# Designing a minibinder for an Acinetobacter Rap1a domain protein

The target is a Rap1a immunity protein domain-containing protein from an unclassified Acinetobacter, possibly just one domain of it. The binding site is mostly helical, with an acidic patch beside a stretch of tyrosines and aliphatic side chains.

Target sequence: MKIKLLFSSSFLLAIYSTIAFASDVEDIKPILSNNIHQRTLDERCDGHASYVMKLLKNRYNGESIAEQIELADEWSDPVYRDEIKRILSGFIYTLPIEHLESEIKYQALHTYIAAYRNCITRYS

Starting minibinder, 91 residues: MSVEERLRELIAQLFELMEEAKKLKDAKDQGVDPDVIESIRKKLKKTLKKLEKAIEKLKKEVGDDEKAQRQLKRAEKWAEMGKIMIKHLEQ

Modelled complex:
């Protein structure tokens, strides 16, 4: 079996619930610049990048793009659902398949960093 | 500066360290002299150790501040990621 202990929906929800739960809007004066106070942009982008890295790990665990698109439909925000589907089709499933465990792990970490940087740039 | 803000600054430094580790991996893959790669890898490892010590010092100051606790968890995660990326360069 490709996945012995499956990543459950509750782990994904816990990651994003932590980010949503961490929305502490004490000062929103720089809303357009960095959103520093309401679950700072850094915290939002960390959660997003963690999720994108998990999408890659799921691919290596044998999940198809169709299976992951179905899971993405569990997000209530339709804009975010579309963003995740674009990431799946345009990024995650276009990456080269690595064969060495060390290269796979490095690809996953680089995927996290790229998703984090893109999130910061897009919303800063 | 609050403990939470100091942790966010450390997180920014950890991100830059991970970016440098990625650049070093690219240089290694392009055939840059292994001695140069190793010298820079050791510098990154030393820098990471300094950042890890700073995180441990700030951990004692976090108390019950919810924002600082969240940043502490993230800083620890990113330090572990940096360690893995730097170790990846040993081969």
């Amino acid at each position: 079996m490709k996945i012995k202990l499956l990543f459950s929906s509750s782990f994904l929800l816990a990651i994003y619930s932590t980010i949503a739960f961490a929305s502490d809007v004490e000062d929103i004066k720089p809303i357009l610049s960095n959103n520093i106070h309401q679950r700072t942009l850094d915290e939002r982008c960390d959660g997003h990048a963690s999720y994108v890295m998990k999408l890659l790990k799921n691919r290596y665990n044998g999940e198809s793009i169709a299976e992951q698109i179905e899971l993405a439909d569990e997000w209530s925000d339709p804009v975010y659902r579309d963003e995740i589907k674009r990431i799946l089709s345009g990024f995650i499933y276009t990456l080269p398949i690595e064969h060495l465990e060390s290269e796979i792990k490095y690809q996953a970490l680089h995927t996290y960093i790229a998703a984090y940087r893109n999130c910061i740039t897009r919303y800063s | 500066m609050s403990v939470e803000e100091r942790l966010r600054e450390l997180i920014a430094q950890l991100f830059e360290l991970m970016e440098e580790a990625k650049k070093l991996k690219d240089a290694k893959d392009q055939g840059v002299d292994p001695d140069v790669i190793e010298s820079i890898r050791k510098k990154l490892k030393k820098t990471l150790k300094k950042l890890e010590k700073a995180i441990e010092k700030l951990k004692k100051e976090v108390g019950d501040d919810e924002k600082a606790q969240r940043q502490l968890k993230r800083a620890e995660k990113w330090a572990e990621m940096g360690k893995i990326m730097i170790k990846h360069l040993e081969q």

All structures and outcomes here are computed predictions, not laboratory measurements. Each variant is made from the incumbent, the best design so far, and compared with it. Mutations carry forward only when their variant becomes the incumbent.

## R74K and K77R

On binder helix 3, Arg74 forms a salt bridge with target Asp42, while Lys77 pairs with target Asp46 and hydrogen-bonds to Ser50. What happens if they swap side chains?

Result: The swap is predicted to impair binding severely, leaving no reliable pose. Charge is conserved, so side-chain geometry may matter.

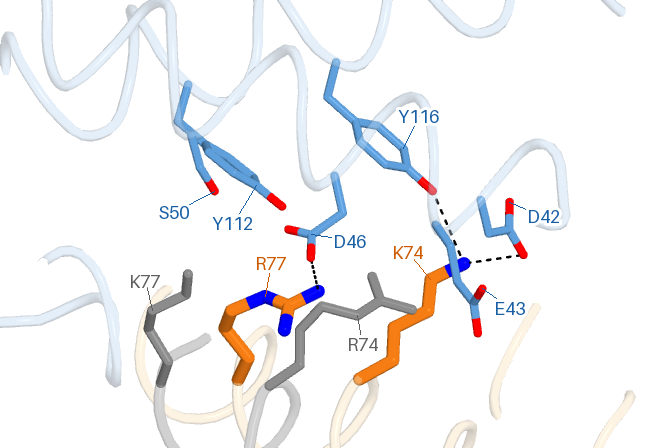
R74K and K77R, with old side chains gray, new ones orange, and target residues including Asp42, Asp46 and Ser50 blue. Only one of the repeated predictions is pictured each time, with dashes for its possible hydrogen bonds; a bond that most other predictions lack is treated as absent in the text.

## R70E and R74V

Binder Arg70 and Arg74 pair with target Glu43 and Asp42, respectively. How do glutamate and valine fare there?

Result: By the model, this variant is far less likely to bind. Its placement is uncertain, but losing two positive charges and adding a negative one plausibly suits the acidic patch poorly.

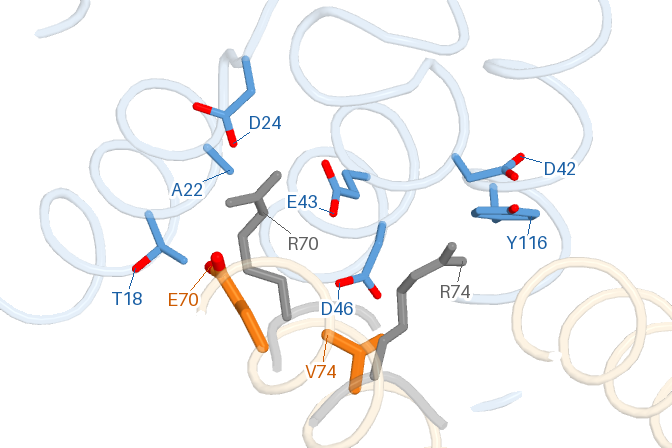
R70E and R74V, overlaid on the incumbent's pose near target Asp42, Glu43 and Asp46.

## A21E and K77Y

Binder Ala21 grazes target Tyr106, and binder Lys77 pairs with target Asp46. What do an acid and an aromatic ring do in their places?

Result: Predicted binding diminishes sharply, with no dependable pose. Tyrosine cannot form the salt bridge, which may contribute, though neither mutation is tested alone.

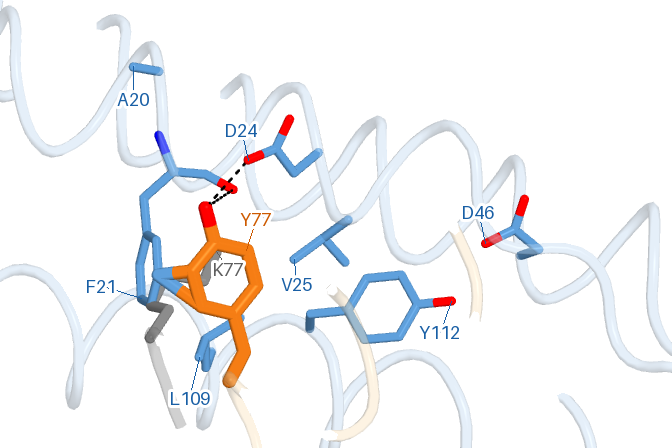
K77Y near target Phe21, Asp46 and Tyr112.

## E66A and M85F

Binder Glu66 has no steady partner, whereas Met85 rests against target Tyr106, Leu109 and Ile113. What if they become alanine and phenylalanine?

Result: The pair is predicted to impair binding greatly, and the binder cannot be placed confidently. A rigid ring might fit poorly where methionine flexes, but E66A could also matter.

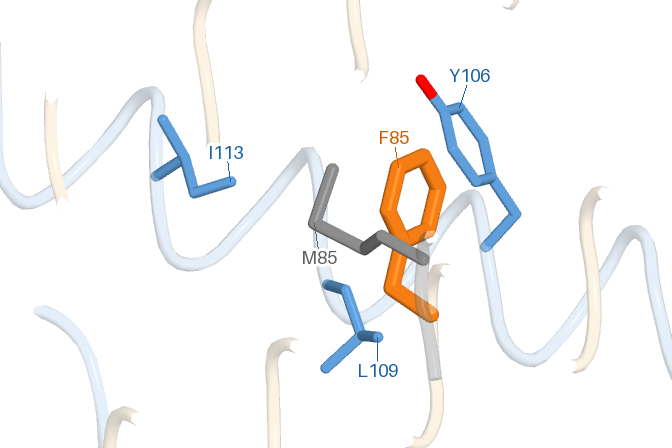
M85F, overlaid on the incumbent's pose beside target Tyr106, Leu109 and Ile113.

## E19M and K25W

On binder helix 1, Glu19 pairs with target Arg117 and Lys25 lies against target Tyr106. How do hydrophobic replacements compare?

Result: The model rates this variant less likely to bind. Both new residues touch the same partners, but the salt bridge disappears, binder Phe15 loses contact with Arg117, and binder Arg70 approaches the like-charged target Arg39. Any of these could contribute.

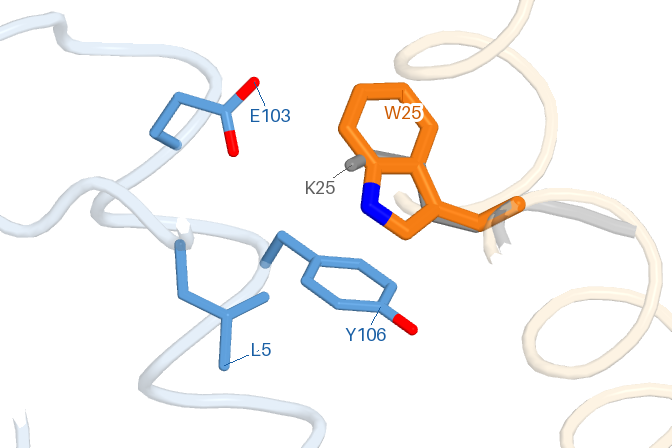
K25W near target Glu103 and Tyr106, with the old binder overlaid on the new pose.

## K77I and M81I

Binder Lys77 reaches target Asp46 and Ser50, and binder Met81 covers target Leu109 and Tyr112. What follows from isoleucine at both?

Result: Binding is predicted to diminish steeply, and no trustworthy pose emerges. Losing the charge and putting two beta-branched residues in a helix are both plausible costs.

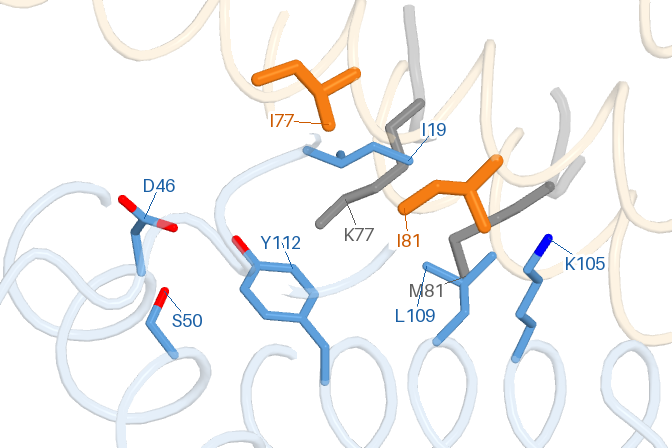
K77I and M81I near target Asp46, Leu109 and Tyr112.

## I84T

Binder Ile84 sits against target Lys105 and Leu109. How does threonine compare?

Result: This mutation alone makes the design far less likely to bind, by the model. The new contacts are uncertain, but a smaller, more polar side chain probably covers Leu109 and the hydrocarbon stem of Lys105 less well.

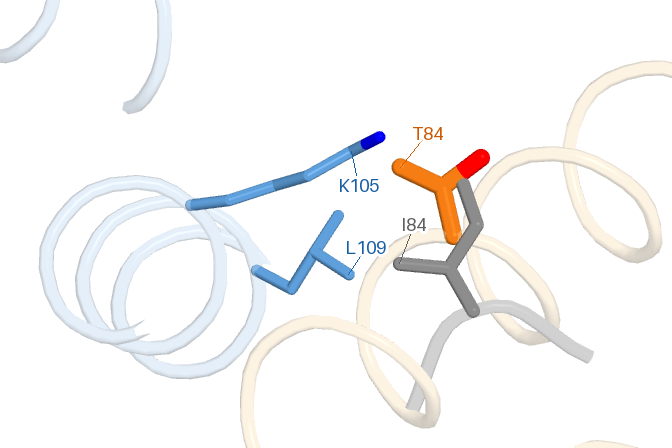
I84T, overlaid on the incumbent's pose beside target Lys105 and Leu109.

## E19H and A21I

Binder Glu19 pairs with target Arg117, while binder Ala21 just brushes target Tyr106. What do histidine and isoleucine bring?

Result: Together they are predicted to impair binding heavily. Without a reliable pose, the contacts cannot explain why.

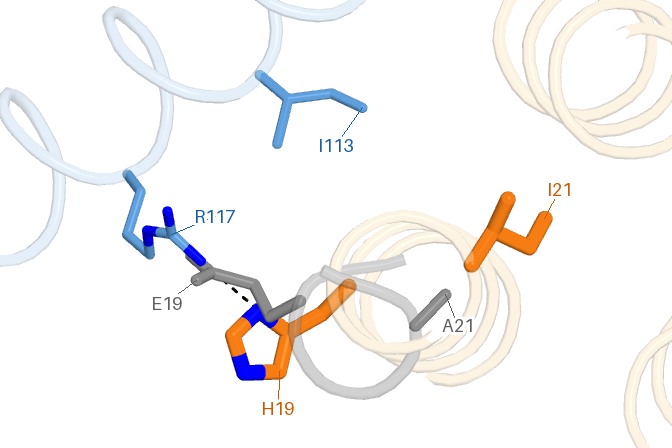
E19H and A21I, with target Ile113 and Arg117.

## K22L

Binder Lys22, on helix 1, leans on target His110. What happens with leucine there?

Result: K22L is predicted to boost binding greatly, and this variant becomes the incumbent. Leu22 keeps the His110 contact and adds target Tyr106 and Ile113. Elsewhere, binder Arg74 gains a hydrogen bond to target Tyr116, while binder Met85 leaves Tyr106. Leucine likely suits this largely nonpolar surface because it fills the space without the cost of burying a charge.

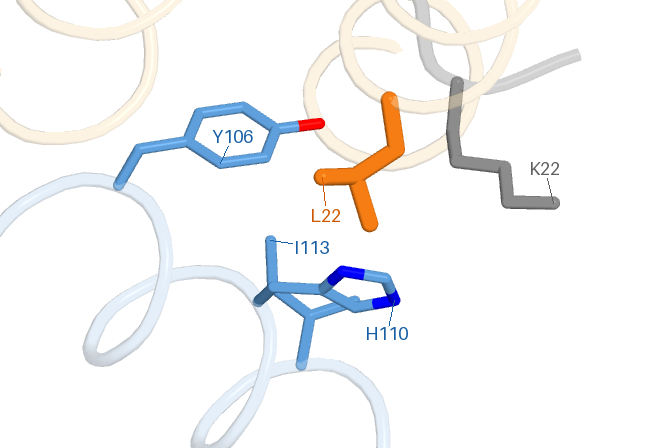
K22L beside target Tyr106, His110 and Ile113.

## R74Q and K77M

In the incumbent, now carrying Leu22, Arg74 and Lys77 form salt bridges with target Asp42 and Asp46. What if both become neutral?

Result: The model finds binding far less likely. Gln74 only skims target Asp42, Asp46 and Tyr116, and Met77 meets target Phe21. That nonpolar contact apparently cannot replace the lost charge pairs.

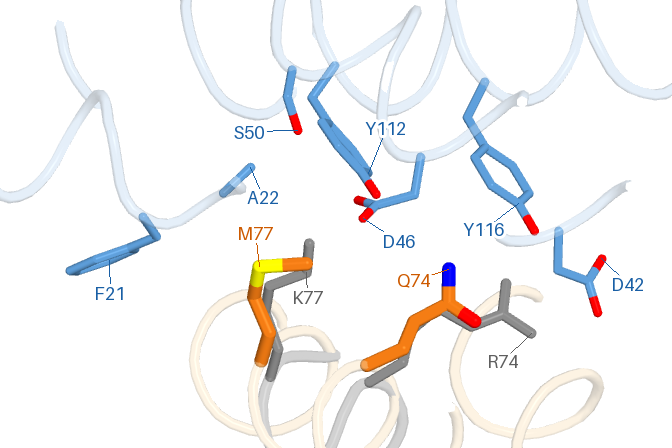
R74Q and K77M near target Phe21, Asp42, Asp46 and Tyr116.

## S39E and K77R

Ser39, on binder helix 2, makes no lasting target contact, and binder Lys77 pairs with target Asp46. How do glutamate and arginine perform?

Result: Predicted binding is essentially unchanged, so the incumbent stays. Glu39 finds no steady partner, while Arg77 keeps the salt bridge and touches target Ala20.

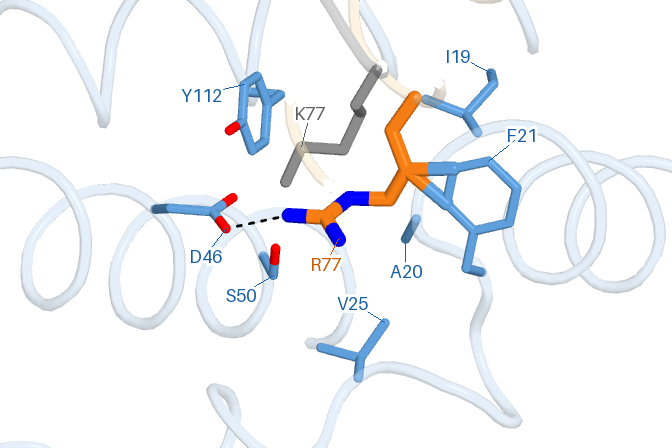
K77R near target Ala20, Asp46 and Ser50.

## K77R

What does arginine alone do in place of binder Lys77, opposite target Asp46?

Result: By the model, the variant is about as likely to bind as the incumbent, and Lys77 stays. The salt bridge persists, suggesting that either positive side chain serves in this background.

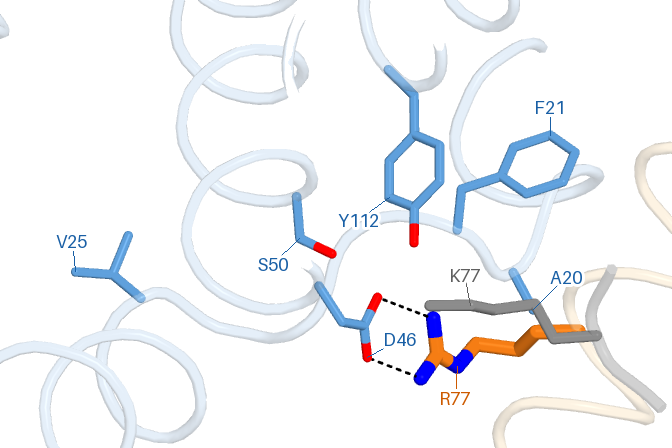
K77R with target Asp46, Ser50 and Tyr112.

## W78F and M85I

Binder Trp78 lies against target Tyr112 and Tyr116, hydrogen-bonding to the former, and binder Met85 touches target Leu109 and Ile113. What comes of phenylalanine and isoleucine?

Result: Modelled binding holds roughly level, and neither mutation is kept. Phe78 retains only its packing against Tyr112, Ile85 touches only Leu109, and binder Arg74 loses contact with target Asp46. The remaining hydrophobic contacts may be enough.

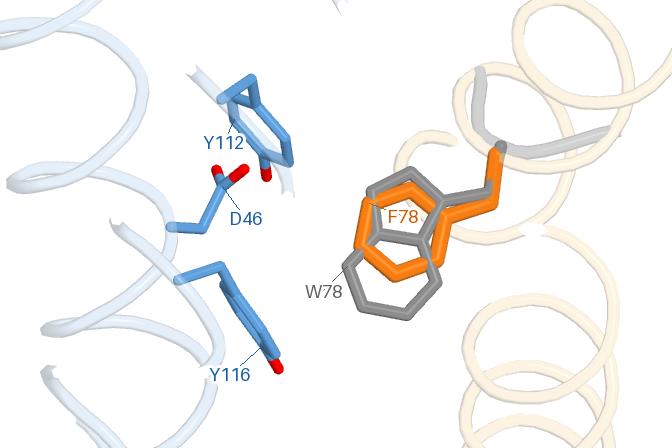
W78F near target Asp46, Tyr112 and Tyr116.

## E19D and R70K

Binder Glu19 pairs with target Arg117, and binder Arg70 pairs with target Glu43 near Arg39. What is the effect of shorter side chains with the same charges?

Result: They are predicted to diminish binding substantially. Asp19 hardly reaches Arg117, and Lys70 has no steady partner. The pose shifts, breaking binder Arg74's salt bridge with target Asp42 and binder Met85's contact with target Ile113. Reduced reach at either position may be responsible.

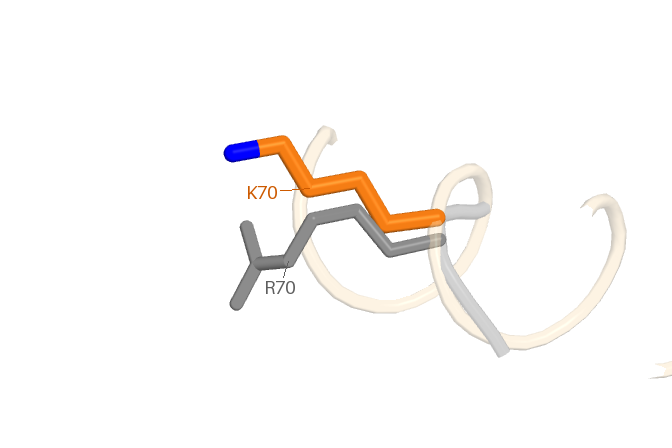
R70K, with the old binder overlaid on the new pose and no target residue near enough to draw.

## E19R and Q71M

Binder Glu19 pairs with target Arg117, while binder Gln71 lightly touches target Thr40, Asp42 and Glu43. What happens with a reversed charge and a methionine?

Result: Little changes in predicted binding, and the incumbent remains. Arg19 sits near the like-charged Arg117, and Met71 has no stable contact. In the shifted pose, binder Arg74 loses its hydrogen bond to target Tyr116 but gains a salt bridge with Asp46, which may compensate. The Glu19 salt bridge thus seems dispensable in this combination.

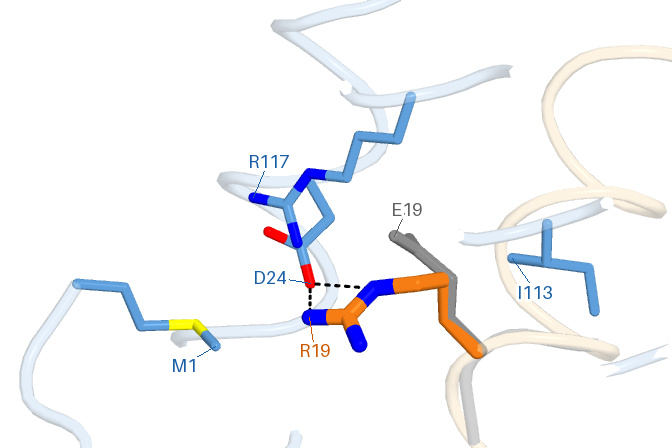
E19R near target Ile113 and Arg117, with the old binder overlaid on the new pose.

## K67R and M81F

Binder Lys67 has no steady partner, and binder Met81 rests on target Leu109 and Tyr112. How do arginine and phenylalanine fare?

Result: The pair is predicted to improve binding, and both join Leu22 in the new incumbent. Arg67 grazes target Gln38, while Phe81 keeps methionine's partners. The ring may cover that leucine and tyrosine surface more snugly, but neither mutation can be credited alone.

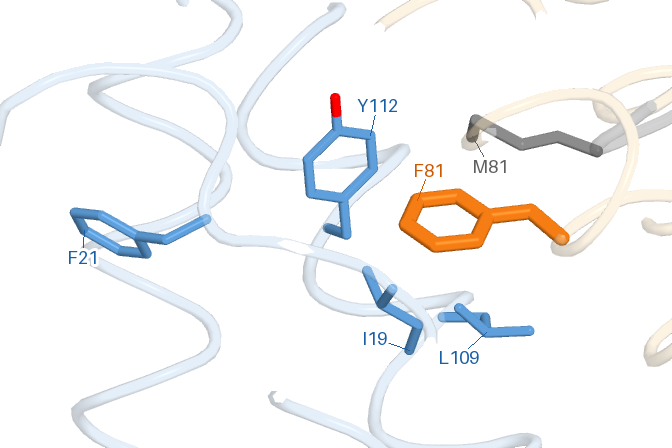
M81F beside target Leu109 and Tyr112.

## K77R alongside Arg67 and Phe81

Binder Lys77 still pairs with target Asp46. What does arginine do in this background?

Result: Here it is predicted to impair binding, so Lys77 stays. The salt bridge survives, but the pose shifts. The contacts do not explain the decline, though tolerance for the bulkier arginine may depend on its neighbors.

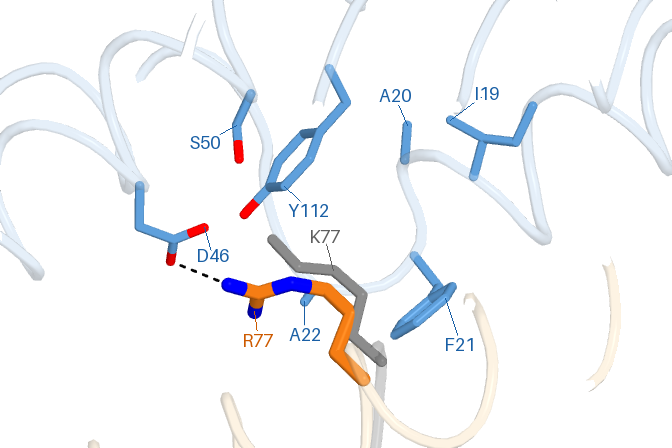
K77R near target Phe21, Asp46 and Tyr112.

## R8G and R67W

Binder Arg8 hydrogen-bonds to target Thr40 and pairs with Asp42, while binder Arg67 brushes target Gln38. What if they become glycine and tryptophan?

Result: The variant is far less likely to bind, by the model. The pose shifts, with Gly8 scarcely touching target Leu32 and Trp67 lying against target Arg39 and Glu43. New contacts form along binder helix 1, but its Phe15 leaves target Ile113, and binder Gln71 loses a hydrogen bond to target Glu43. The missing Arg8 anchor, glycine's flexibility and tryptophan's bulk could each contribute.

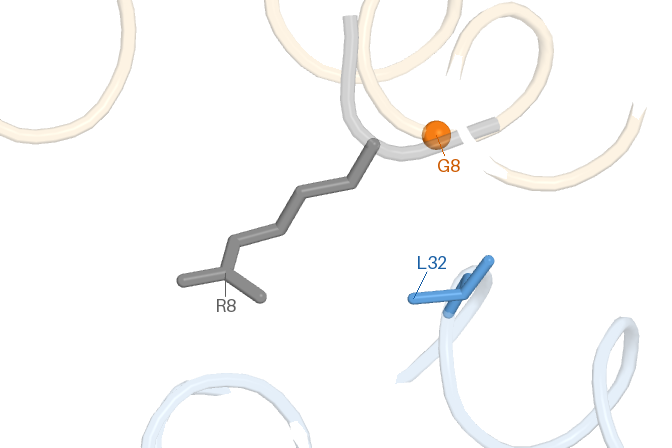
R8G near target Leu32, with the old binder overlaid on the new pose.

## The final design

The best design carries K22L, K67R and M81F. By the model, it is far more likely to bind than the starting design, and its interface is predicted with confidence.

Final sequence: MSVEERLRELIAQLFELMEEALKLKDAKDQGVDPDVIESIRKKLKKTLKKLEKAIEKLKKEVGDDERAQRQLKRAEKWAEFGKIMIKHLEQ

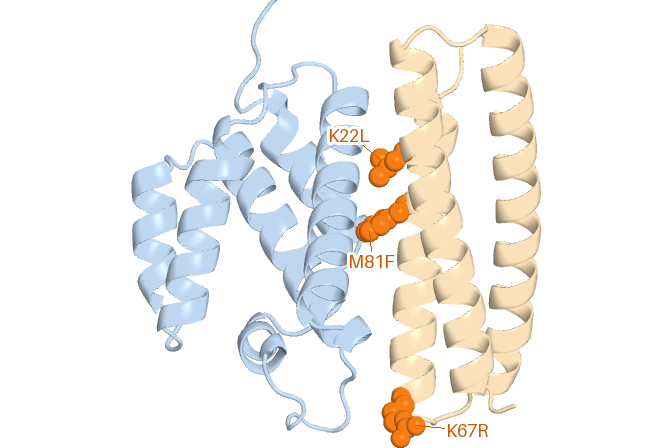
The final complex, with the target pale blue, the binder pale orange and the mutated side chains as orange spheres.

## What does this target want from a binder?

The predictions favor hydrophobic cover along the target helix from Tyr106 to Tyr116. The clearest evidence is for leucine at binder position 22 and for isoleucine over threonine at 84. Binder Phe81 is favored in combination with Arg67, and Phe15, Met18, Trp78, Met85 and His88 complete this face. Binder positions 78 and 85 also accept phenylalanine and isoleucine together.

Opposite target Asp42, Glu43 and Asp46, the predictions favor long, positive side chains: arginine at binder positions 8, 70 and 74, and lysine at 77, where arginine is at best equal. Most of this evidence comes from paired mutations. Binder Glu19 complements target Arg117 but appears not to be essential.

The predictions argue against stripping positive charge from opposite the acidic patch, placing polar side chains at binder positions 22 or 84, and assuming that a swap is harmless because it preserves charge.